The target is a bacterial SRPBCC family protein.

Target sequence: MTTVYFSKVLNAPLPQVWEVVSDFGSLPTWFPFVTASELTPAGASHQVGAVRTNQIDNGTEVVEKLTELSDRHHRISYDVIGGDAPVRDYSATLTVYEVSDTATCFVTWTASFDAVGDAESIAAWVRNGIFRDCLAALEEALLPTAEMS

Starting binder sequence: SKLSPEERAEAERQIEEFKEQVKHLPPGQRKFQKDIFYSQVLKGDDPEIREFVNKRFDEIVNLPLQ

Co-folded model of the target and the binder:
Amino acid sequence: MTTVYFSKVLNAPLPQVWEVVSDFGSLPTWFPFVTASELTPAGASHQVGAVRTNQIDNGTEVVEKLTELSDRHHRISYDVIGGDAPVRDYSATLTVYEVSDTATCFVTWTASFDAVGDAESIAAWVRNGIFRDCLAALEEALLPTAEMS
Amino acid sequence: SKLSPEERAEAERQIEEFKEQVKHLPPGQRKFQKDIFYSQVLKGDDPEIREFVNKRFDEIVNLPLQ
Repeated sequence: MTTVYFSKVLNAPLPQVWEVVSDFGSLPTWFPFVTASELTPAGASHQVGAVRTNQIDNGTEVVEKLTELSDRHHRISYDVIGGDAPVRDYSATLTVYEVSDTATCFVTWTASFDAVGDAESIAAWVRNGIFRDCLAALEEALLPTAEMS
Repeated sequence: SKLSPEERAEAERQIEEFKEQVKHLPPGQRKFQKDIFYSQVLKGDDPEIREFVNKRFDEIVNLPLQ
């Protein structure tokens, strides 16, 4: 069994971050490599048991099931249940904490899984390619647009 | 320009190791693992080595399943 942990302080207030990450169908808005995400049932963005089928920009897909959503604790958990990712028994949890001294938040993201292939490189992809890069993209998407447009 | 004999030998070992790891997987899973390898394992390597290895990995991704 492989475990991954990543955390980051986002320069964005908790309500803005939580609104995005708690929407199970929102991946295309903050995962740069997800081109589409379809919910089953349609529109079930906040329903435990909902399934998202994510299209990846390399032509592959990843199918995930929402297993926990707590607005009180700002925590969301999900499993990979199908598709092309080289993992088995993959479960993940993302939690958002308010940093009370600032208008920022602290996000933790964990996963556990069995790697199908080289565990070290697959864990690096989960930590860097997903957790680190997608939180950086989310932070960027929530910042005000300056002179660029 | 061209890889040294030592660089080519190491690249060929990586290519064969990748092939053995993925040859029984469906093409979608091979493609996913190729992209992981390229982004996480090859990230710091010389660009010529990265392109040589990645091109050979594309050939492996497209081999028949069986």

Every structure and every effect on binding described here comes from computation, not from experiment.

## Mutant 1

If Lys31Pro, Phe32Tyr and Asp35Ser enter the starting binder, does predicted binding go down? Yes, sharply.

All three sit in the binder's second helix. Originally, Lys31 rests on the target's Thr60, Asp35 hydrogen-bonds to its Asn58, and Phe32 nestles among its Thr60, Val62, Asp84, Ala85, Pro86 and Trp125. The mutant has no reliable pose. Proline may disrupt the helix, and tyrosine's hydroxyl may suit that largely nonpolar pocket poorly.

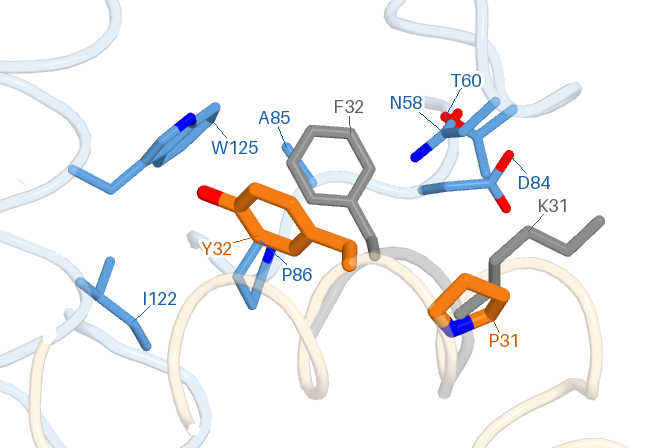
Phe32Tyr and Lys31Pro overlaid on the earlier pose near the target's Thr60, Pro86 and Trp125, with old side chains gray, new ones orange and target residues blue. Throughout, dashed lines are the polar contacts of just the one model drawn; the text goes by what most predictions agree on, which may be fewer bonds.

## Mutant 2

Suppose the starting binder takes Phe32Tyr, Asp35Glu and Ile36Met. What happens to binding? It is predicted to weaken greatly.

The original Ile36 lies against the target's Pro86, Ser121, Ile122 and Trp125, extending the nonpolar patch that the binder's Phe32 covers. No dependable placement emerges after the replacements. Reshaping both side chains may spoil the fit, even without a proline.

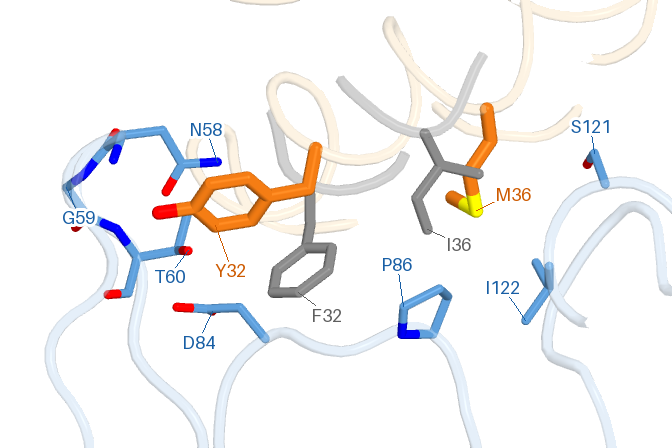
Phe32Tyr and Ile36Met overlaid on the earlier pose near the target's Thr60, Pro86 and Ile122.

## Mutant 3

With Phe32Met, Asp35Asn and Gln40Asp, is the forecast tighter, looser or the same binding? Looser.

The binder's Gln40 normally touches the target's Ala124 and Trp125 and hydrogen-bonds to its Asn128. Aspartate may be too short for this, and methionine lacks phenylalanine's flat ring, but the pose is too uncertain to test either idea.

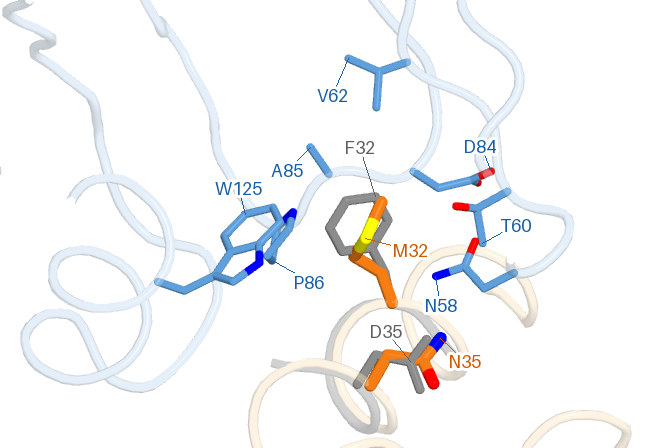
Phe32Met and Asp35Asn near the target's Asn58, Thr60 and Trp125.

## Mutant 4

Is the mutant carrying Gln21Asn and Gln33Met predicted to be the better binder? Yes, by a wide margin.

In the binder's first helix, Gln21 has no stable contact, whereas Asn21 meets the target's Asp118 and hydrogen-bonds to its backbone. In the second helix, Met33 gives up glutamine's hydrogen bond to the backbone of the target's Val116, but keeps its Pro86 and reaches its Ile122, plausible partners for a flexible, nonpolar chain. Either replacement could drive the gain.

Elsewhere, the binder's Leu25 now touches the target's Val116, and its Gln29 bonds to the backbone of the target's Ala85, though its Asp35 sits near the target's like-charged Asp57. This mutant becomes the current lead.

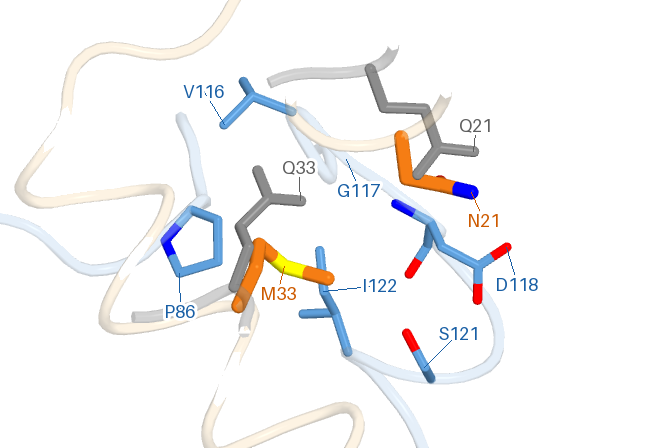
Gln33Met and Gln21Asn near the target's Pro86, Asp118 and Ile122.

## Mutant 5

If Leu25Phe, Phe32Leu and Lys43Val join the current lead, does modelled binding fall? Yes, steeply.

The binder's Leu25 and Lys43 occupy loops, the former touching the target's Val116 and the latter lacking a steady partner. The mutant cannot be placed with confidence. Leucine at 32 may underfill the pocket, or phenylalanine at 25 may crowd its neighbors.

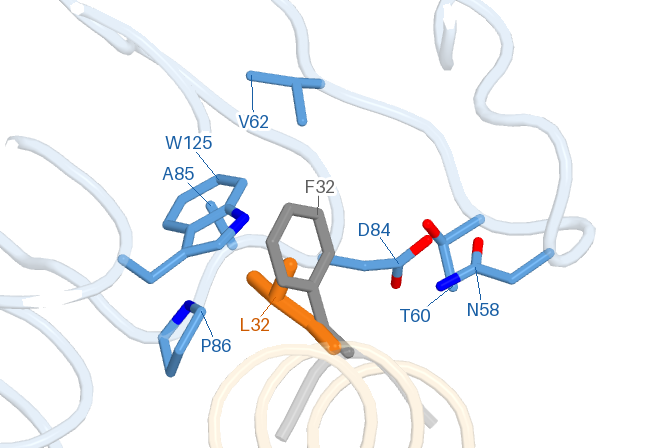
Phe32Leu overlaid on the earlier pose near the target's Val62, Pro86 and Trp125.

## Mutant 6

What would Phe32Met, Asp35Gly and Gln40Leu do to the current lead's binding? It is expected to weaken.

The binder's Met32 retains most of the pocket but misses the target's Val62. Gly35 has no side chain to bond with the target's Asn58, and Leu40 only grazes the surface, losing the bond to its Asn128. The binder's Ile36 also slips off the target's Pro86 and Ile122. Nonpolar bulk appears a poor substitute for those polar links.

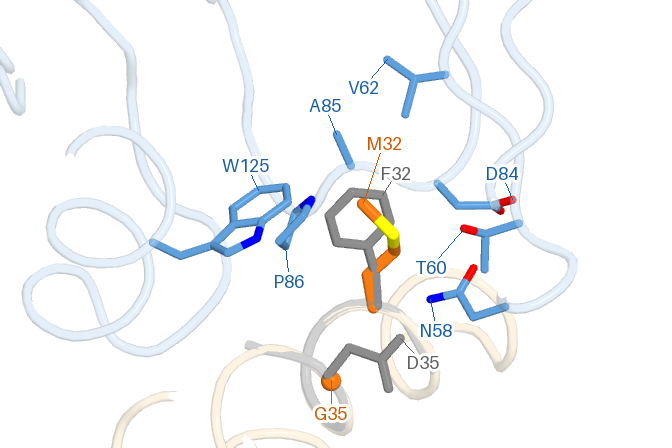
Phe32Met and Asp35Gly near the target's Asn58, Val62 and Trp125.

## Mutant 7

Do Met33Phe, Gln40Glu and Asn54Ala make predicted binding tighter, looser or the same? Much looser.

The binder's Glu40 preserves glutamine's contacts, and position 54, in the third helix, has no steady contact either way. Phe33 keeps the target's Ile122 but trades its Pro86 for Asp118. Meanwhile, the binder's Asn21 and Phe37 stop packing against that aspartate, and its Leu25 leaves the target's Val116. The rigid ring is the likeliest cause, perhaps by displacing its neighbors.

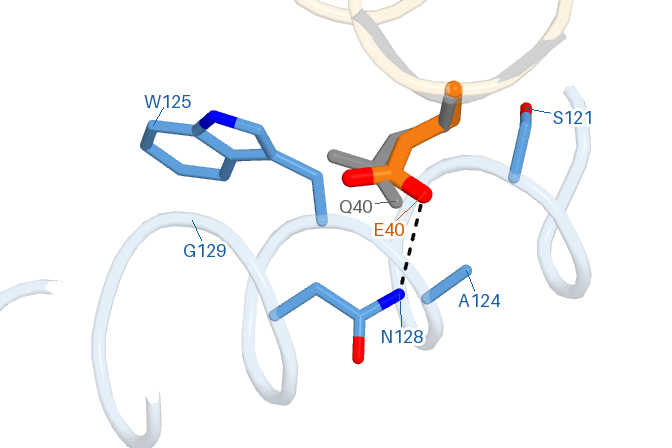
Gln40Glu near the target's Ala124, Trp125 and Asn128.

## Mutant 8

Is a mutant with Phe32His and Ile36Leu predicted to beat the current lead? No, it should be far worse.

Both binder positions normally cover the target's Pro86 and Trp125, and the mutant yields no trustworthy pose. Histidine is smaller and more polar than phenylalanine, while leucine branches differently from isoleucine, so either could upset a close fit.

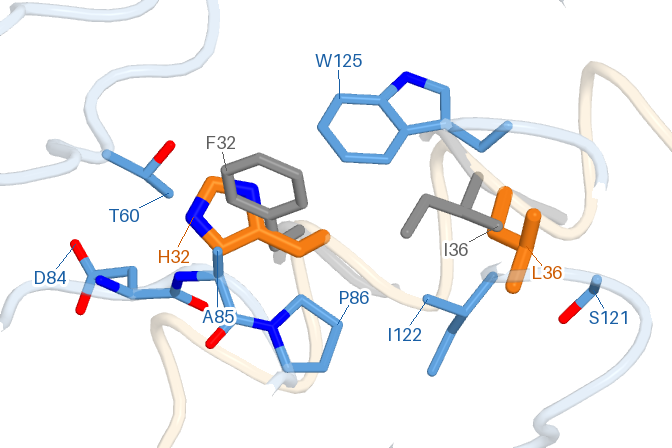
Phe32His and Ile36Leu overlaid on the earlier pose near the target's Pro86, Ile122 and Trp125.

## Mutant 9

If Phe32Trp and Asp35Ser go in, does computed binding decline? Yes, it drops.

The binder's Trp32 keeps the pocket contacts, adds the target's Ile56 and hydrogen-bonds to its Thr60, while Ser35 still bonds to its Asn58. However, the binder's Gln40 switches its bond from the target's Asn128 to the Ser121 backbone, and packing is lost between binder Ile36 and target Pro86, and binder Asn21 and target Asp118. The larger ring may gain its contacts by nudging the helix aside.

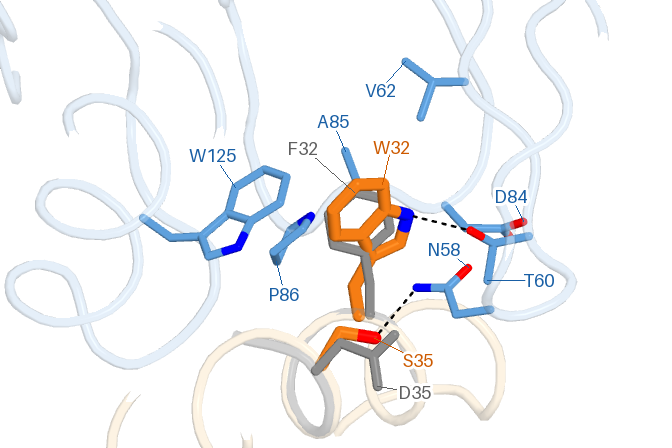
Phe32Trp and Asp35Ser near the target's Asn58, Thr60 and Trp125.

## Mutant 10

Suppose Lys31His and Phe32Asn are introduced. How does binding respond? It is predicted to fall a long way.

In the current lead, both binder positions touch the target's Thr60. The mutant's placement is uncertain, but a small, polar asparagine seems ill suited to covering the target's Val62, Pro86 and Trp125.

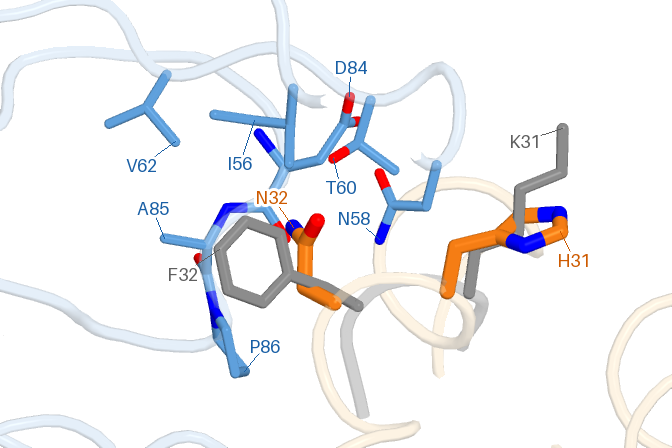
Phe32Asn and Lys31His overlaid on the earlier pose near the target's Thr60, Val62 and Pro86.

## Mutant 11

What is the predicted verdict on Gln29Met with Ile36Phe: tighter, looser or unchanged? Far looser.

The binder's Met29 cannot make glutamine's hydrogen bond to the backbone of the target's Ala85, and moves from its Asp84 to its Pro86 and Val116. Phe36 keeps the target's Trp125 but exchanges Pro86, Ser121 and Ile122 for Ile56. The whole binder shifts, its Phe37 taking over much of the vacated patch while its Asn21, Leu25 and Met33 lose packing. The ring at 36 may be too bulky for the original arrangement.

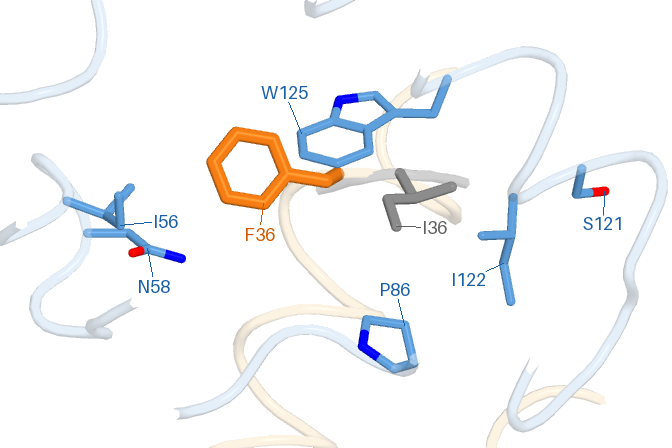
Ile36Phe near the target's Ile56, Pro86 and Trp125.

## Mutant 12

Is the combination of Lys31Arg, Asp35Thr and Gln40Glu predicted to bind better? Yes, it comes out ahead.

The binder's Arg31 still rests on the target's Thr60. Neutral Thr35 keeps the hydrogen bond to the target's Asn58 and removes the like-charge encounter with its Asp57. Glu40 retains glutamine's contacts and now also packs against the target's Asn128. Less repulsion and a closer fit could both contribute, though no replacement is tested alone. All three carry forward in the new current lead.

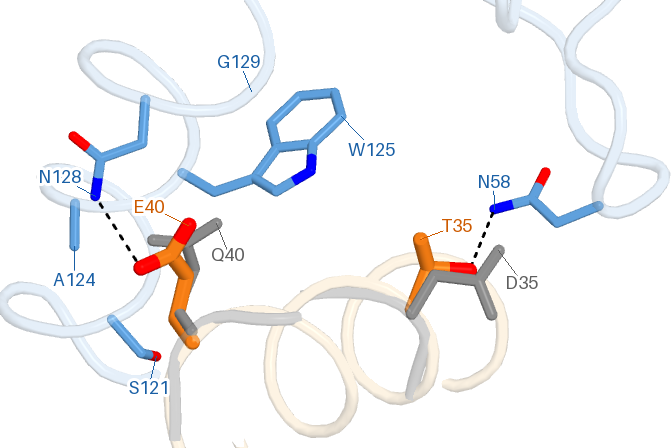
Gln40Glu and Asp35Thr near the target's Asn58, Trp125 and Asn128.

## Mutant 13

If Tyr38Ile and Val41Arg are added, does predicted binding go down? No, it holds about steady.

Position 38 in the binder's second helix has no lasting contact before or after. Val41 merely brushes the target's Ser121, whereas Arg41 hydrogen-bonds to it and forms a salt bridge with the target's Asp118. The contacts do not explain the absence of a gain, although exposed salt bridges often add little. The current lead stays.

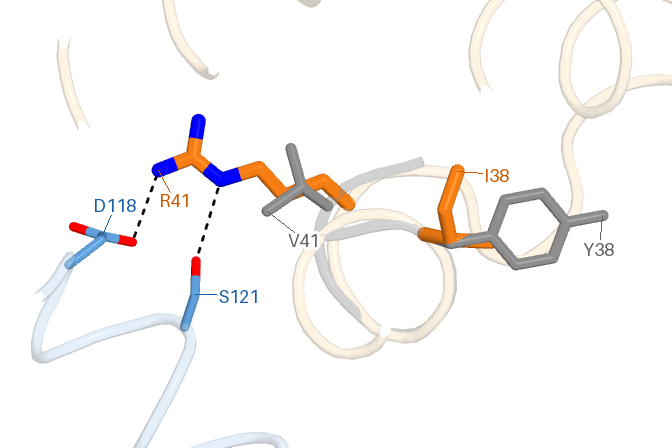
Val41Arg and Tyr38Ile with the target's Asp118 and Ser121.

## Mutant 14

What would follow from Gln29Arg and Glu40Asn? Binding is expected to weaken severely.

These binder positions hydrogen-bond at opposite ends of the second helix, to the target's Ala85 backbone and Asn128 respectively. No convincing pose remains. Arginine may be too large for the first site, and asparagine too short for the second.

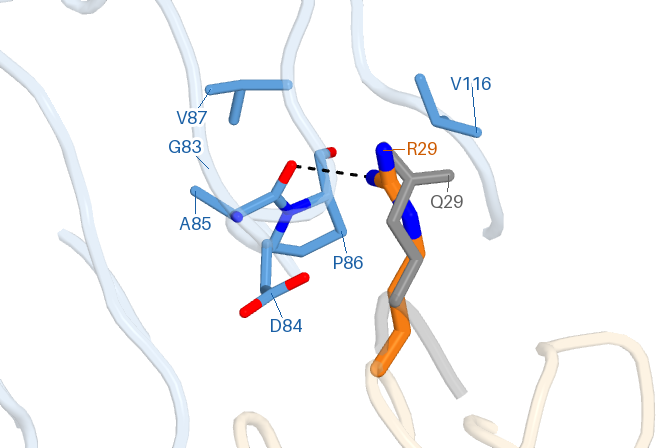
Gln29Arg near the target's Asp84, Ala85 and Pro86.

## Mutant 15

Given Leu25Met, Gln29Leu and Phe32Asp, is modelled binding tighter, looser or the same? Considerably looser.

The pose is unresolved, including whether the binder's Met25 still meets the target's Val116. Leu29 has no side-chain group to bond with the target's Ala85, and Asp32 would put a negative charge in a largely nonpolar pocket beside the target's Asp84, probably a costly mismatch.

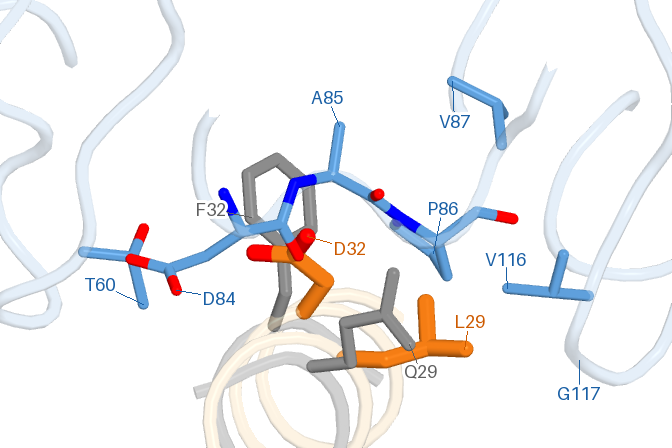
Phe32Asp and Gln29Leu overlaid on the earlier pose near the target's Asp84, Ala85 and Pro86.

## Mutant 16

Are Gln29Arg, Phe37Tyr and Lys43His predicted to improve on the current lead? No, the mutant falls far behind.

The binder's Arg29 keeps the target's Asp84 and the Ala85 backbone bond but loses Pro86. Tyr37 only skims the target's Asp118, which phenylalanine packs against, and His43 loses lysine's faint contact with its Asn128. Packing also lapses between binder Leu25 and target Val116, and binder Glu40 and target Asn128. These small losses may add up.

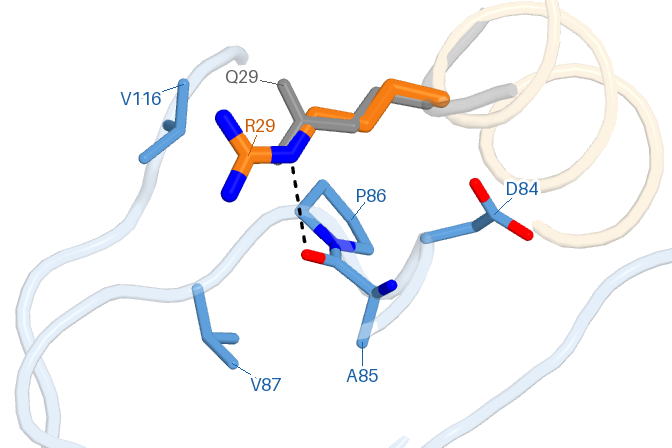
Gln29Arg near the target's Asp84, Ala85 and Pro86.

## Mutant 17

If Met33Ile and Ile36Asn are introduced, does computed binding drop? Yes, heavily.

In the current lead, both binder residues cover the target's Pro86 and Ile122. The mutant has no well-defined pose. Isoleucine may lack methionine's reach, and asparagine would bring a polar amide onto a greasy surface.

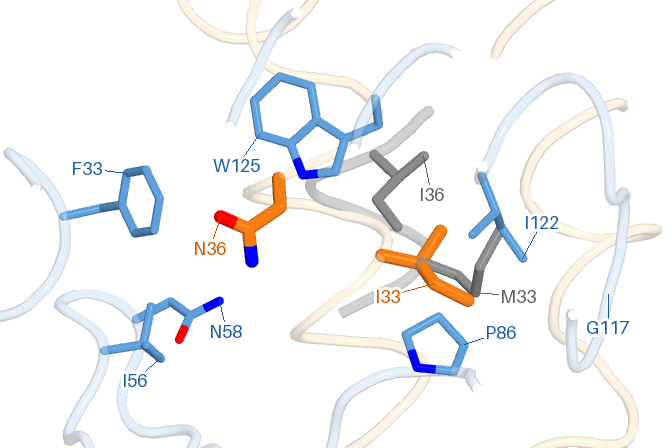
Ile36Asn and Met33Ile near the target's Pro86, Ile122 and Trp125.

## Mutant 18

Suppose the binder gains Ser39Phe and Glu40Asp. What becomes of binding? It is predicted to be much weaker.

The binder's Ser39 hardly reaches the target's Trp125, while Phe39 lies against its Trp125, Asn128 and Gly129. Asp40, however, abandons glutamate's partners and bonds to the target's Ser121 instead. The binder's Phe37 gains contact with that serine, and its Glu17 approaches the target's like-charged Asp118. The added packing apparently cannot offset these rearrangements.

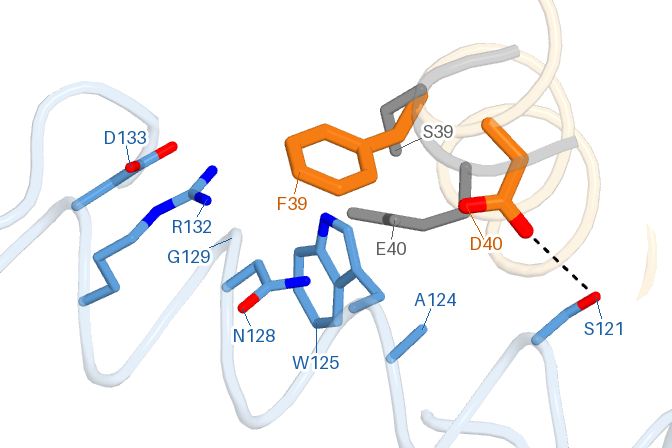
Glu40Asp and Ser39Phe near the target's Ser121, Trp125 and Asn128.

## Mutant 19

Is the prediction for Ile36Val with Glu40Asp tighter, looser or the same? Looser by a large margin.

Each replacement removes just one carbon. Yet the binder's Val36 retains only the target's Trp125, Asp40 has no consistent partner, and Gln29 loses its bond to the target's Ala85 backbone. Side-chain reach seems to matter even when the chemistry is conserved.

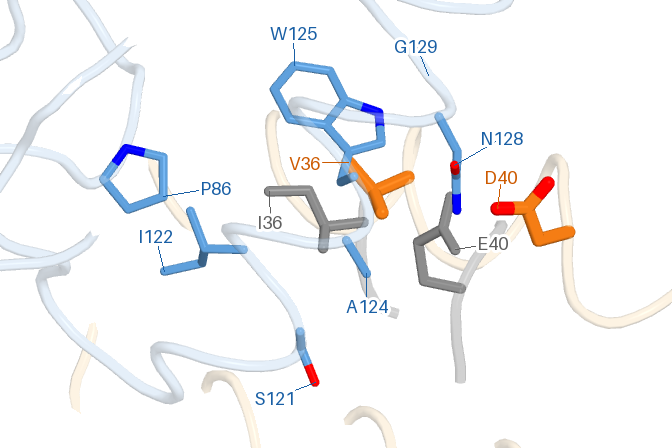
Ile36Val and Glu40Asp near the target's Ile122, Trp125 and Asn128.

## What the predictions favor

The best design overall is mutant 12, carrying Gln21Asn, Lys31Arg, Gln33Met, Asp35Thr and Gln40Glu. It is predicted to bind far better than the starting binder, with a confidently modelled interface.

Final binder sequence: SKLSPEERAEAERQIEEFKENVKHLPPGQRRFMKTIFYSEVLKGDDPEIREFVNKRFDEIVNLPLQ

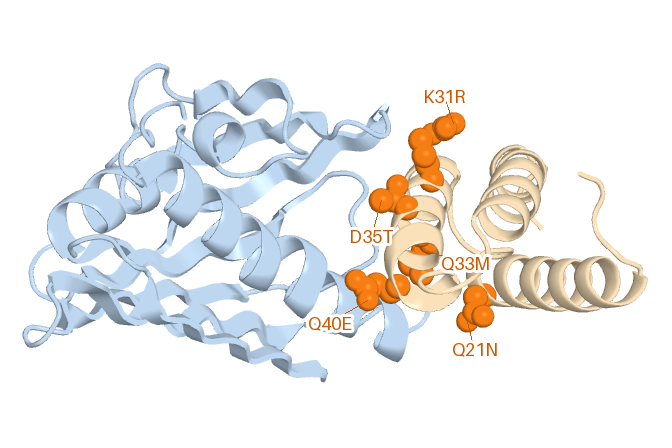
The final complex, with the target pale blue, the binder pale orange and side chains that differ from the start shown as orange spheres.

The predictions favor a closely fitted nonpolar core on the binder's second helix: Phe32 in the pocket lined by the target's Val62, Pro86 and Trp125, with flexible Met33 and branched Ile36 over its Pro86 and Ile122. Around this core, they favor polar side chains of suitable length: Gln29 for the target's Ala85 backbone, neutral Thr35 for its Asn58, and glutamate or glutamine at 40 for its Asn128. The binder's Asn21 and Phe37 against the target's Asp118, Leu25 against its Val116, and arginine or lysine at 31 against its Thr60 complete the interface.

Because replacements always come in groups, the warnings about individual positions are inferences. The predictions argue against replacing the binder's Phe32, Ile36 or Gln29, putting a ring at 33, shortening residue 40, or placing negative charge near the target's acidic residues. Extra contacts offer little predicted benefit when they come at the expense of the existing fit.